User: The target is plasmid stabilization protein from Alphaproteobacteria.

Target sequence: MTLVTWTETAIDDLQAHAAYIAQFNPYAASRIVRHLFTAGNSLATFPKSGKARSDGTRELAVVHPYILVYDIVEDEVRILRVWHGAQDRG

Starting antibody Fv: VH: QVQLVQSGAEVKKPGASVKVSCKAFGYTFTRYAIHWVRQAPGQGLEWVGWINTDNDETNYAQKFQGRVTMTRDTSISTAYMELSRLRSDDTAVYYCARGDWVYFDLDIWGQGTMVTVSS VL: DIQMTQSPSSVSASVGDRVTIACRASESVLFSLNWYQQRPGKAPQLLIYARKKLQSGVPSRFSGSGSGTDFTLTINSLQPEDFATYYCQQDFHDSSTFGGGTKLEIK

Folding the sequences together gives this model.
């Protein structure tokens, strides 16, 4: 089974999104965090399920409107960022 | 000031039930969960469960399923834990604690309620 | 059920020492790893939340680190008032589990 690792930046991204949501609905913040965490960890079984990007990373968009950005290095999936779908990506 | 104040100590016989109250002061009661955590004499902390004070949803540790009921009354900002079919190994201090929904950190604790179960 | 394993179960140290307490989860957790201090006869008090964030009023000699399954609490320059039992706590699937505790004794 492929190892899934969350970078410090990805954890910080997730915490920031949770804190924002919690201003409006604290319980919903908890549920979104769990859904994103579960989705990211599902990449242990299906590491290529996210859409490939031109820079060699991949994006998984199963928890709308959030996007997990990750790469695959040997037998490790590294969750690099958690983006909100409306954010400018370049 | 933010605080949780619990009901007083209880002495019960095996087979009885106990209901402990936890009254919240100084914050919006429905914005936080109330968790219950117990500690037998000389032992560590044991999580019993939480209640969503806004919608009544509960989640109990598997060990307590079928014996514990958590409720709340938002009109008086009070949570309750009822434990039934008591046995001697339920003797413990029972704490309530306020938990946020993001980190589940327990930042405000009640003073504890000693429940003694003896013949 | 997630199991939380704390080590050591007890430690003796001198004032001024650096003490490290470990907490291991049986499954990966994200950042819902919190640390509590409990002095004899008192309710627990929150020290660290979200694995590394210091609760207001807690001295900076306390710090938390780790991710995934392995987490540590570090006390730099141990003080006499740090004599207590320390617990880690995690959340997974809306449930919570405490570690077994680490009793810190001052030599």
């Amino acid at each position: 089974m492929t190892l899934v690792t969350w970078t410090e930046t990805a954890i910080d991204d997730l915490q920031a999104h949770a804190a924002y949501i919690a201003q409006f609905n604290p319980y919903a913040a908890s549920r979104i965090v769990r859904h994103l965490f579960t989705a990211g960890n599902s990449l242990a079984t299906f590491p290529k399920s996210g859409k490939a990007r031109s820079d060699g990373t991949r994006e998984l968009a199963v928890v709308h409107p959030y996007i997990l950005v990750y790469d695959i290095v040997e037998d490790e999936v590294r969750i690099l960022r958690v983006w909100h779908g409306a954010q400018d990506r370049g | 000031q933010v605080q949780l104040v619990q009901s007083g100590a209880e002495v019960k016989k095996p087979g009885a039930s106990v209901k402990v109250s936890c009254k919240a002061f100084g914050y919006t009661f429905t914005r936080y969960a109330i968790h219950w955590v117990r500690q037998a004499p000389g032992q560590g902390l044991e999580w019993v469960g939480w209640i969503n004070t806004d919608n009544d949803e509960t989640n109990y540790a598997q060990k307590f399923q079928g014996r514990v009921t958590m409720t709340r009354d938002t009109s008086i900002s009070t949570a309750y834990m009822e434990l039934s079919r008591l046995r001697s190994d339920d003797t413990a201090v029972y704490y309530c604690a306020r938990g946020d929904w993001v980190y589940f950190d327990l930042d405000i604790w009640g003073q504890g309620t000693m429940v003694t179960v003896s013949s | 059920d997630i199991q939380m394993t704390q080590s050591p179960s007890s430690v003796s140290a001198s004032v001024g020492d650096r003490v490290t307490i470990a907490c291991r989860a049986s499954e990966s957790v994200l950042f819902s790893l919190n640390w509590y201090q409990q002095r004899p006869g008192k309710a627990p008090q929150l020290l660290i939340y979200a694995r590394k964030k210091l609760q207001s009023g807690v001295p900076s000699r306390f710090s938390g680190s780790g991710s995934g399954t392995d987490f540590t609490l570090t006390i730099n320059s141990l003080q006499p008032e740090d004599f207590a039992t320390y617990y880690c706590q995690q959340d997974f699937h809306d449930s919570s589990t405490f570690g077994g505790g680490t009793k810190l004794e001052i030599k």

Reply: All structures and binding effects discussed here are predicted, not measured.

User: Numbering each chain sequentially, with H: for heavy, L: for light and no prefix for the target, does L:K53→R enhance affinity?

Reply: No, predicted affinity is comparable, so the starting design remains the baseline. In CDR-L2, arginine hydrogen-bonds to Q15, which lysine only grazes, but L:R51 loses its packing against I11, possibly offsetting that gain.

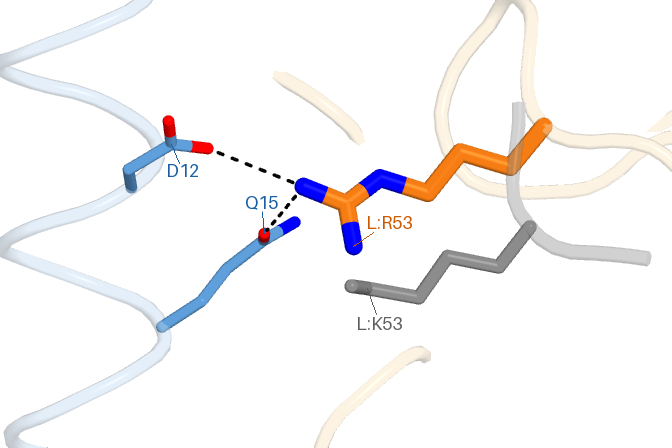
L:K53→R is shown near D12 and Q15, with the old side chain gray, the new one orange and target residues blue. Here and below, any dashes link polar atoms that lie close in one sampled model; the text goes by what most predictions agree on, which may be fewer bonds.

User: Does H:R31→H reduce binding?

Reply: Yes, it reduces predicted binding. The CDR-H1 arginine hydrogen-bonds to the A22 backbone and rests against P26. Histidine cannot be placed reliably, and may lack the reach for those contacts.

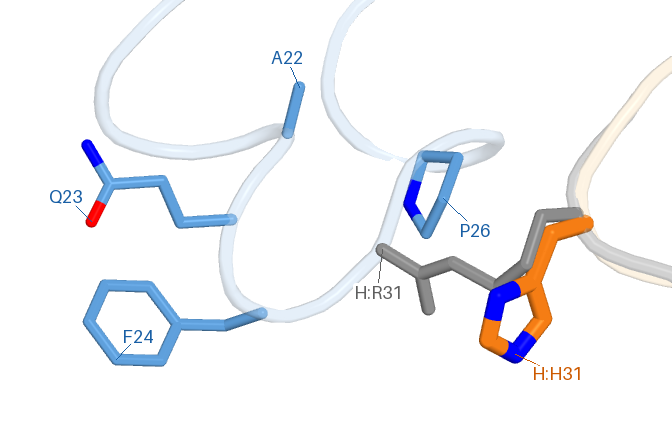
H:R31→H is shown with A22, Q23, F24 and P26.

User: I'm curious whether L:F31→Y holds the target more firmly.

Reply: Yes, more firmly in the prediction, and this candidate becomes the baseline. Both CDR-L1 rings nestle against the helical residues I11, L14, Q15 and V33. Elsewhere, H:V102 gains packing with A19, H:F104 with S30 and L:F92 with V33, while L:L30 leaves L14 and H:W101 loses its backbone hydrogen bond to S30. The hydroxyl has no evident partner, so the benefit may be indirect.

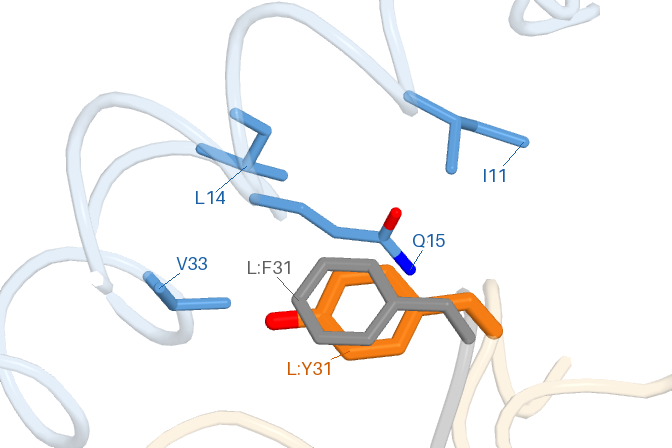
L:F31→Y is shown with I11, L14, Q15 and V33.

User: Does combining H:W101→M and L:H93→W enhance affinity over the baseline?

Reply: No, predicted affinity is greatly diminished. In the baseline, H:W101 in CDR-H3 covers P26, Y27 and S30, while L:H93 in CDR-L3 skims F37. Neither replacement has a dependable modelled position, and neither can be blamed alone.

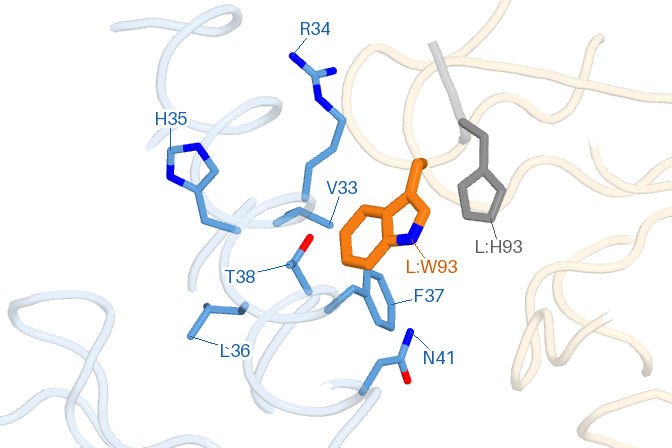
L:H93→W is shown with nearby target residues, including V33, R34 and F37.

User: Does H:D105→S weaken binding?

Reply: No, it increases predicted binding and is carried forward. Neither residue at this CDR-H3 position steadily touches the target, though L:L30 regains L14. Removing a charge may help the loop settle, but direct contacts do not explain the gain.

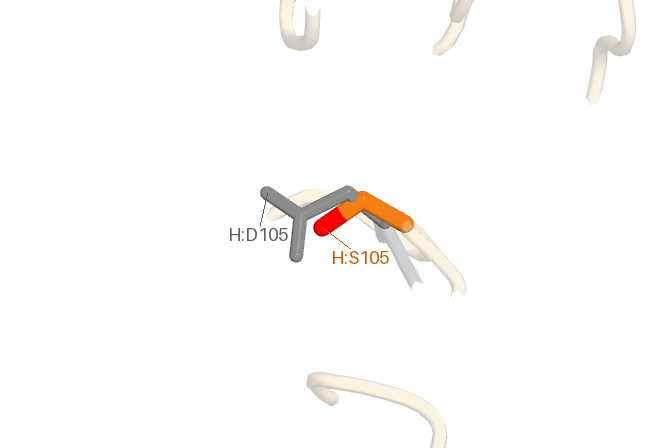
H:D105→S is shown with no target residue close enough to draw.

User: Is the target bound more firmly with H:W101→V?

Reply: No, less firmly, as modelled. Valine keeps P26 and Y27 but misses S30. Y27 loses its hydrogen bond with H:E57 while gaining contacts with H:N52 and the H:Y32 and H:A33 backbones. Valine may be too short to fill the site.

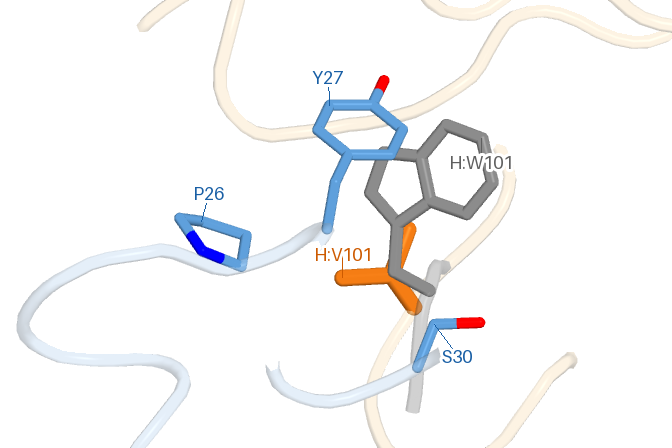
H:W101→V is shown with P26, Y27 and S30.

User: Does the L:Y31→R candidate show enhanced affinity?

Reply: No, computed affinity falls sharply. Arginine keeps V33 and forms hydrogen bonds with S30 and, through its backbone, Q15, but the ring's packing against I11, L14 and Q15 disappears. L:L30 also loses L14. Polar bonds seem a poor substitute for covering this largely hydrophobic patch.

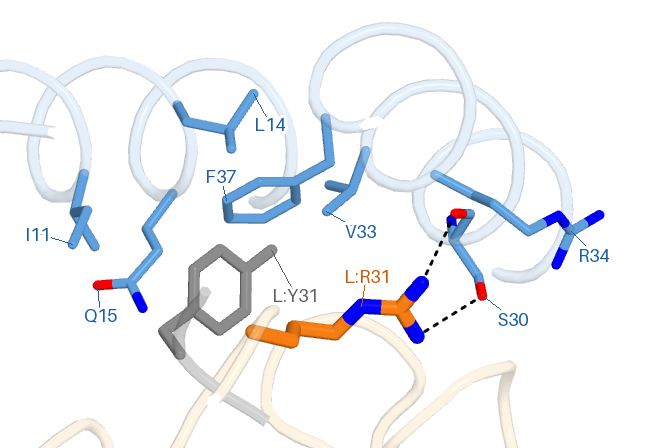
L:Y31→R is shown with target residues including I11, L14, Q15, S30 and V33.

User: Does L:D91→R reduce binding?

Reply: Yes, predicted binding drops greatly. This CDR-L3 aspartate pairs with R34 in the starting design but has no stable contact in the baseline. Arginine hydrogen-bonds to S30, and despite new contacts elsewhere, H:F104 loses S30 and L:F92 loses F37. A bulky positive group near R34 may repel it and disturb neighboring packing.

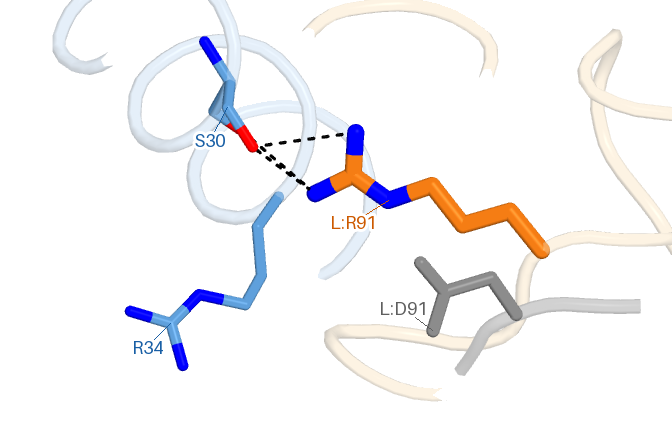
L:D91→R is shown with S30 and R34.

User: Would H:W101→G give a firmer hold?

Reply: No, a far weaker one is predicted. Glycine has no side chain to replace tryptophan against P26, Y27 and S30, and may loosen the loop. Its placement is uncertain, so that explanation is tentative.

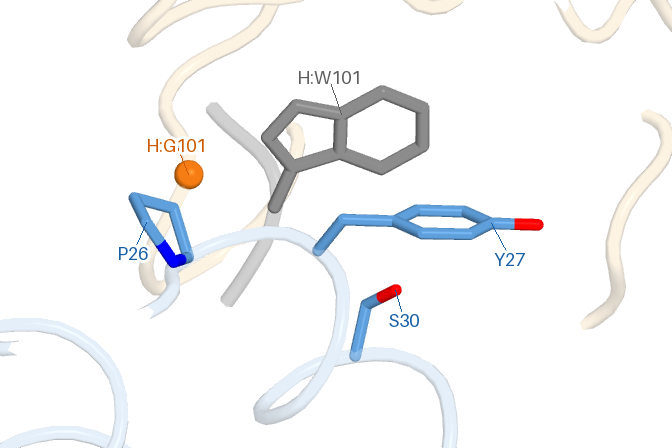
H:W101→G is laid onto the earlier design's pose beside P26, Y27 and S30.

User: Do L:L30→K and L:F92→I together enhance affinity?

Reply: No, expected affinity is diminished. The CDR-L1 leucine fits against W6, I11, L14 and F37, whereas lysine merely brushes I11 and F37. In CDR-L3, isoleucine loses phenylalanine's contact with F37, and L:Y31 also trades I11 for F37. Reduced hydrophobic coverage is a plausible cause, though the mutations' effects cannot be separated.

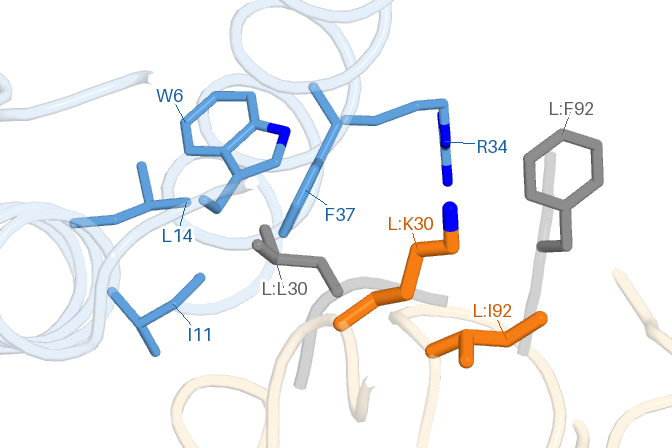
L:L30→K and L:F92→I are shown with W6, I11, L14, R34 and F37.

User: Does H:W101→L lower binding?

Reply: No, it increases predicted binding and joins the baseline. Leucine retains P26, Y27 and S30. Y27 exchanges its hydrogen bond with H:E57 for bonds to the H:Y32 and H:A33 backbones and packing with H:W50, while L:L30 loses L14. Valine allows a similar exchange, so leucine's advantage may lie in making room for Y27 while still reaching S30.

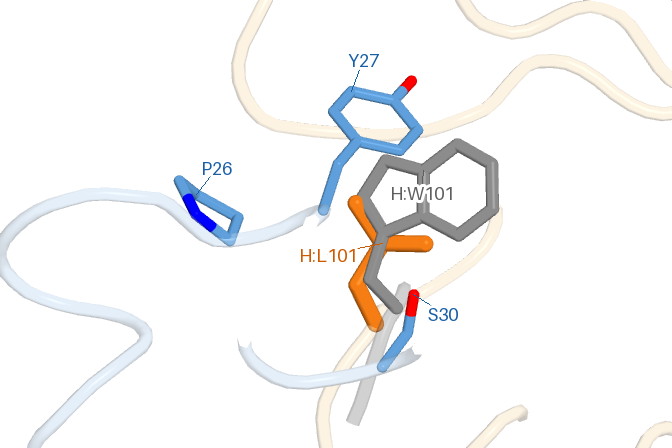
H:W101→L is shown with P26, Y27 and S30.

User: I wonder whether L:Y31→F with L:R51→I binds the target more firmly.

Reply: No, less firmly, by prediction. Phenylalanine keeps I11, Q15 and V33 but loses L14, and isoleucine removes a CDR-L2 salt bridge to E8. Both may contribute: the earlier comparison favors tyrosine, but the salt bridge's share is not isolated.

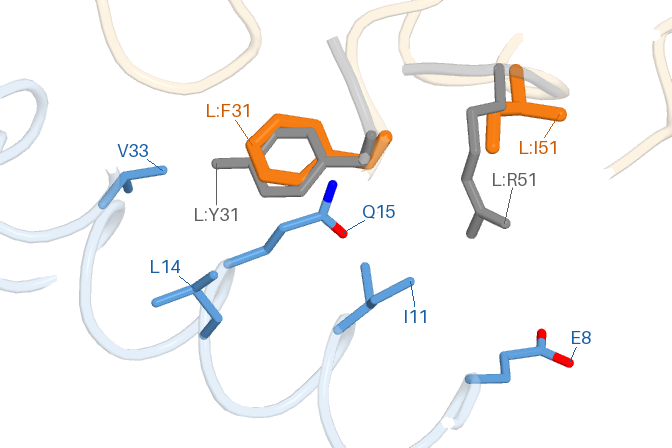
L:Y31→F and L:R51→I are shown with E8, I11, L14, Q15 and V33.

User: Does the candidate with H:D54→E and L:S95→P show enhanced affinity?

Reply: Yes, predicted affinity is enhanced, and both mutations are kept. In CDR-H2, glutamate lies against Y27 as aspartate does, and neither serine nor proline in CDR-L3 steadily contacts the target. Elsewhere, L:S28 gains F37 and L:L30 recovers L14. Proline might stiffen its loop, but neither mutation can take sole credit.

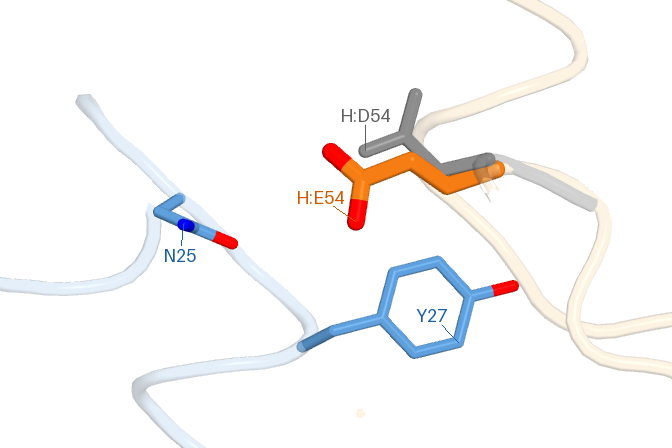
H:D54→E is shown with N25 and Y27.

User: Does L:D91→Q reduce binding?

Reply: No, predicted binding holds, and the baseline is unchanged. Both residues only graze R34, although L:L30 slips off L14. The negative charge appears dispensable, suggesting that arginine's penalty comes from its positive charge or size.

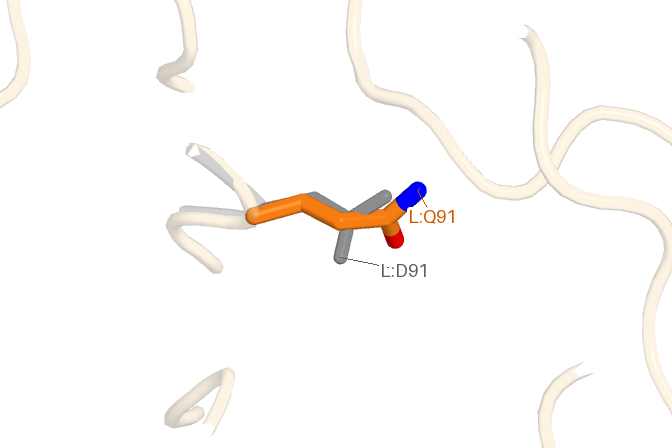
L:D91→Q is shown with no target residue near enough to draw.

User: Does H:T53→L leave the target more firmly bound?

Reply: No, much less firmly in the model. This CDR-H2 threonine hydrogen-bonds to Y27 through both backbone and side chain, and leucine keeps only the backbone bond. H:W50 also loses Y27, L:S28 loses F37 and L:Y31 loses L14. A small hydroxyl-bearing residue probably helps seat Y27.

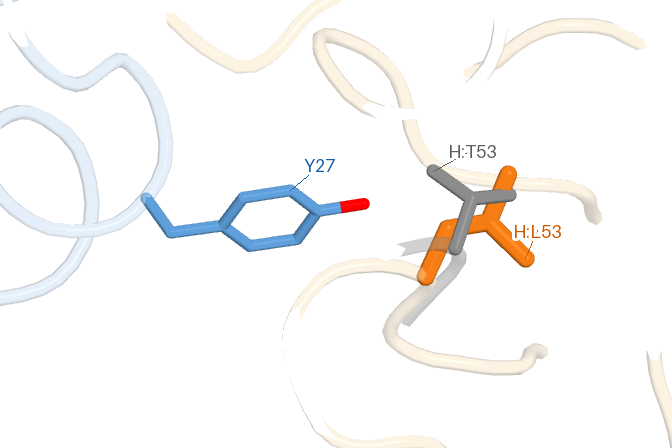
H:T53→L is shown with Y27.

User: Is affinity enhanced by H:Y32→M plus L:S28→G?

Reply: No, computed affinity is comparable, so neither is kept. Methionine preserves the CDR-H1 backbone hydrogen bond to Y27, which presumably needs no ring. Glycine in CDR-L1 gives up most of serine's contact with F37, apparently at little cost.

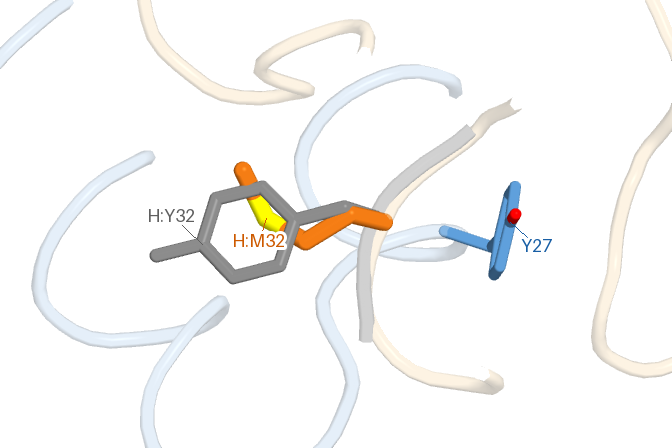
H:Y32→M is shown with Y27.

User: Does L:F92→P weaken binding?

Reply: Yes, it reduces predicted binding. Phenylalanine now lies against V33, R34 and F37, with a backbone hydrogen bond to R34. Proline hardly reaches R34, and L:S28 loses F37. Both the missing ring and the constrained backbone could matter.

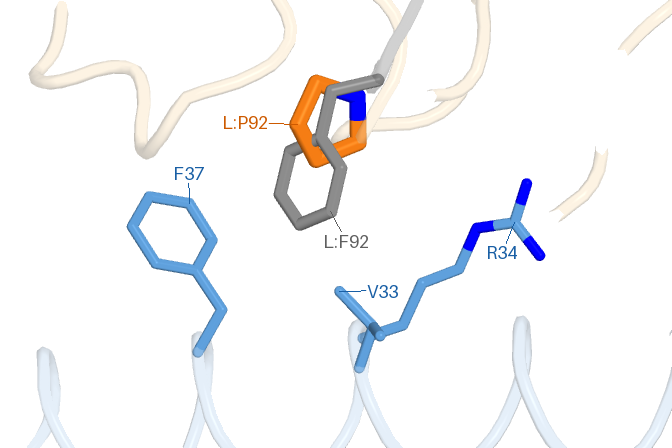
L:F92→P is shown with V33, R34 and F37.

User: Which candidate ranks highest overall?

Reply: The one carrying L:F31→Y, H:D105→S, H:W101→L, H:D54→E and L:S95→P. It is predicted to bind far better than the starting design, with a confidently modelled interface.

Its sequence: VH: QVQLVQSGAEVKKPGASVKVSCKAFGYTFTRYAIHWVRQAPGQGLEWVGWINTENDETNYAQKFQGRVTMTRDTSISTAYMELSRLRSDDTAVYYCARGDLVYFSLDIWGQGTMVTVSS VL: DIQMTQSPSSVSASVGDRVTIACRASESVLYSLNWYQQRPGKAPQLLIYARKKLQSGVPSRFSGSGSGTDFTLTINSLQPEDFATYYCQQDFHDPSTFGGGTKLEIK

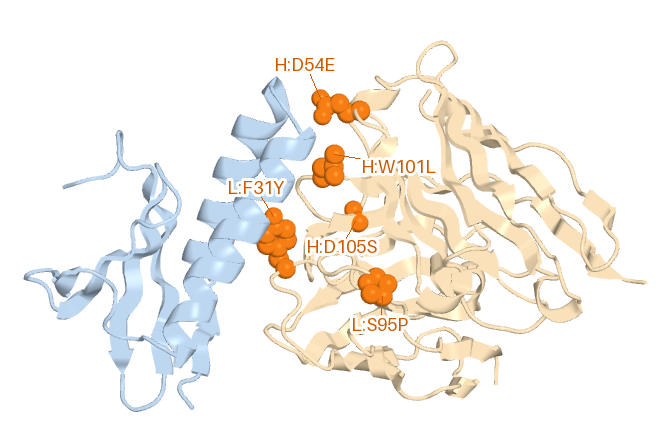
The whole complex shows the target in pale blue, the binder in pale orange and side chains differing from the start as orange spheres.

User: What does this target want from a binder?

Reply: The predictions favor covering the hydrophobic surface formed by W6, I11, L14, V33 and F37, using leucine at L:30, tyrosine at L:31 and phenylalanine at L:92. Alongside them, L:R51 and L:K52 offer positive charges to E8.

Around P26 and Y27, they favor a long arginine at H:31, a hydrogen-bonding threonine at H:53 and a medium-sized leucine at H:101, with the backbones of H:32 and H:33 available to Y27. Serine at H:105 is also preferred, as is glutamate at H:54 paired with proline at L:95.

They disfavor arginine at L:31 or L:91, valine or glycine at H:101, leucine at H:53 and proline at L:92. New hydrogen bonds are not expected to help much when they come at the expense of hydrophobic packing.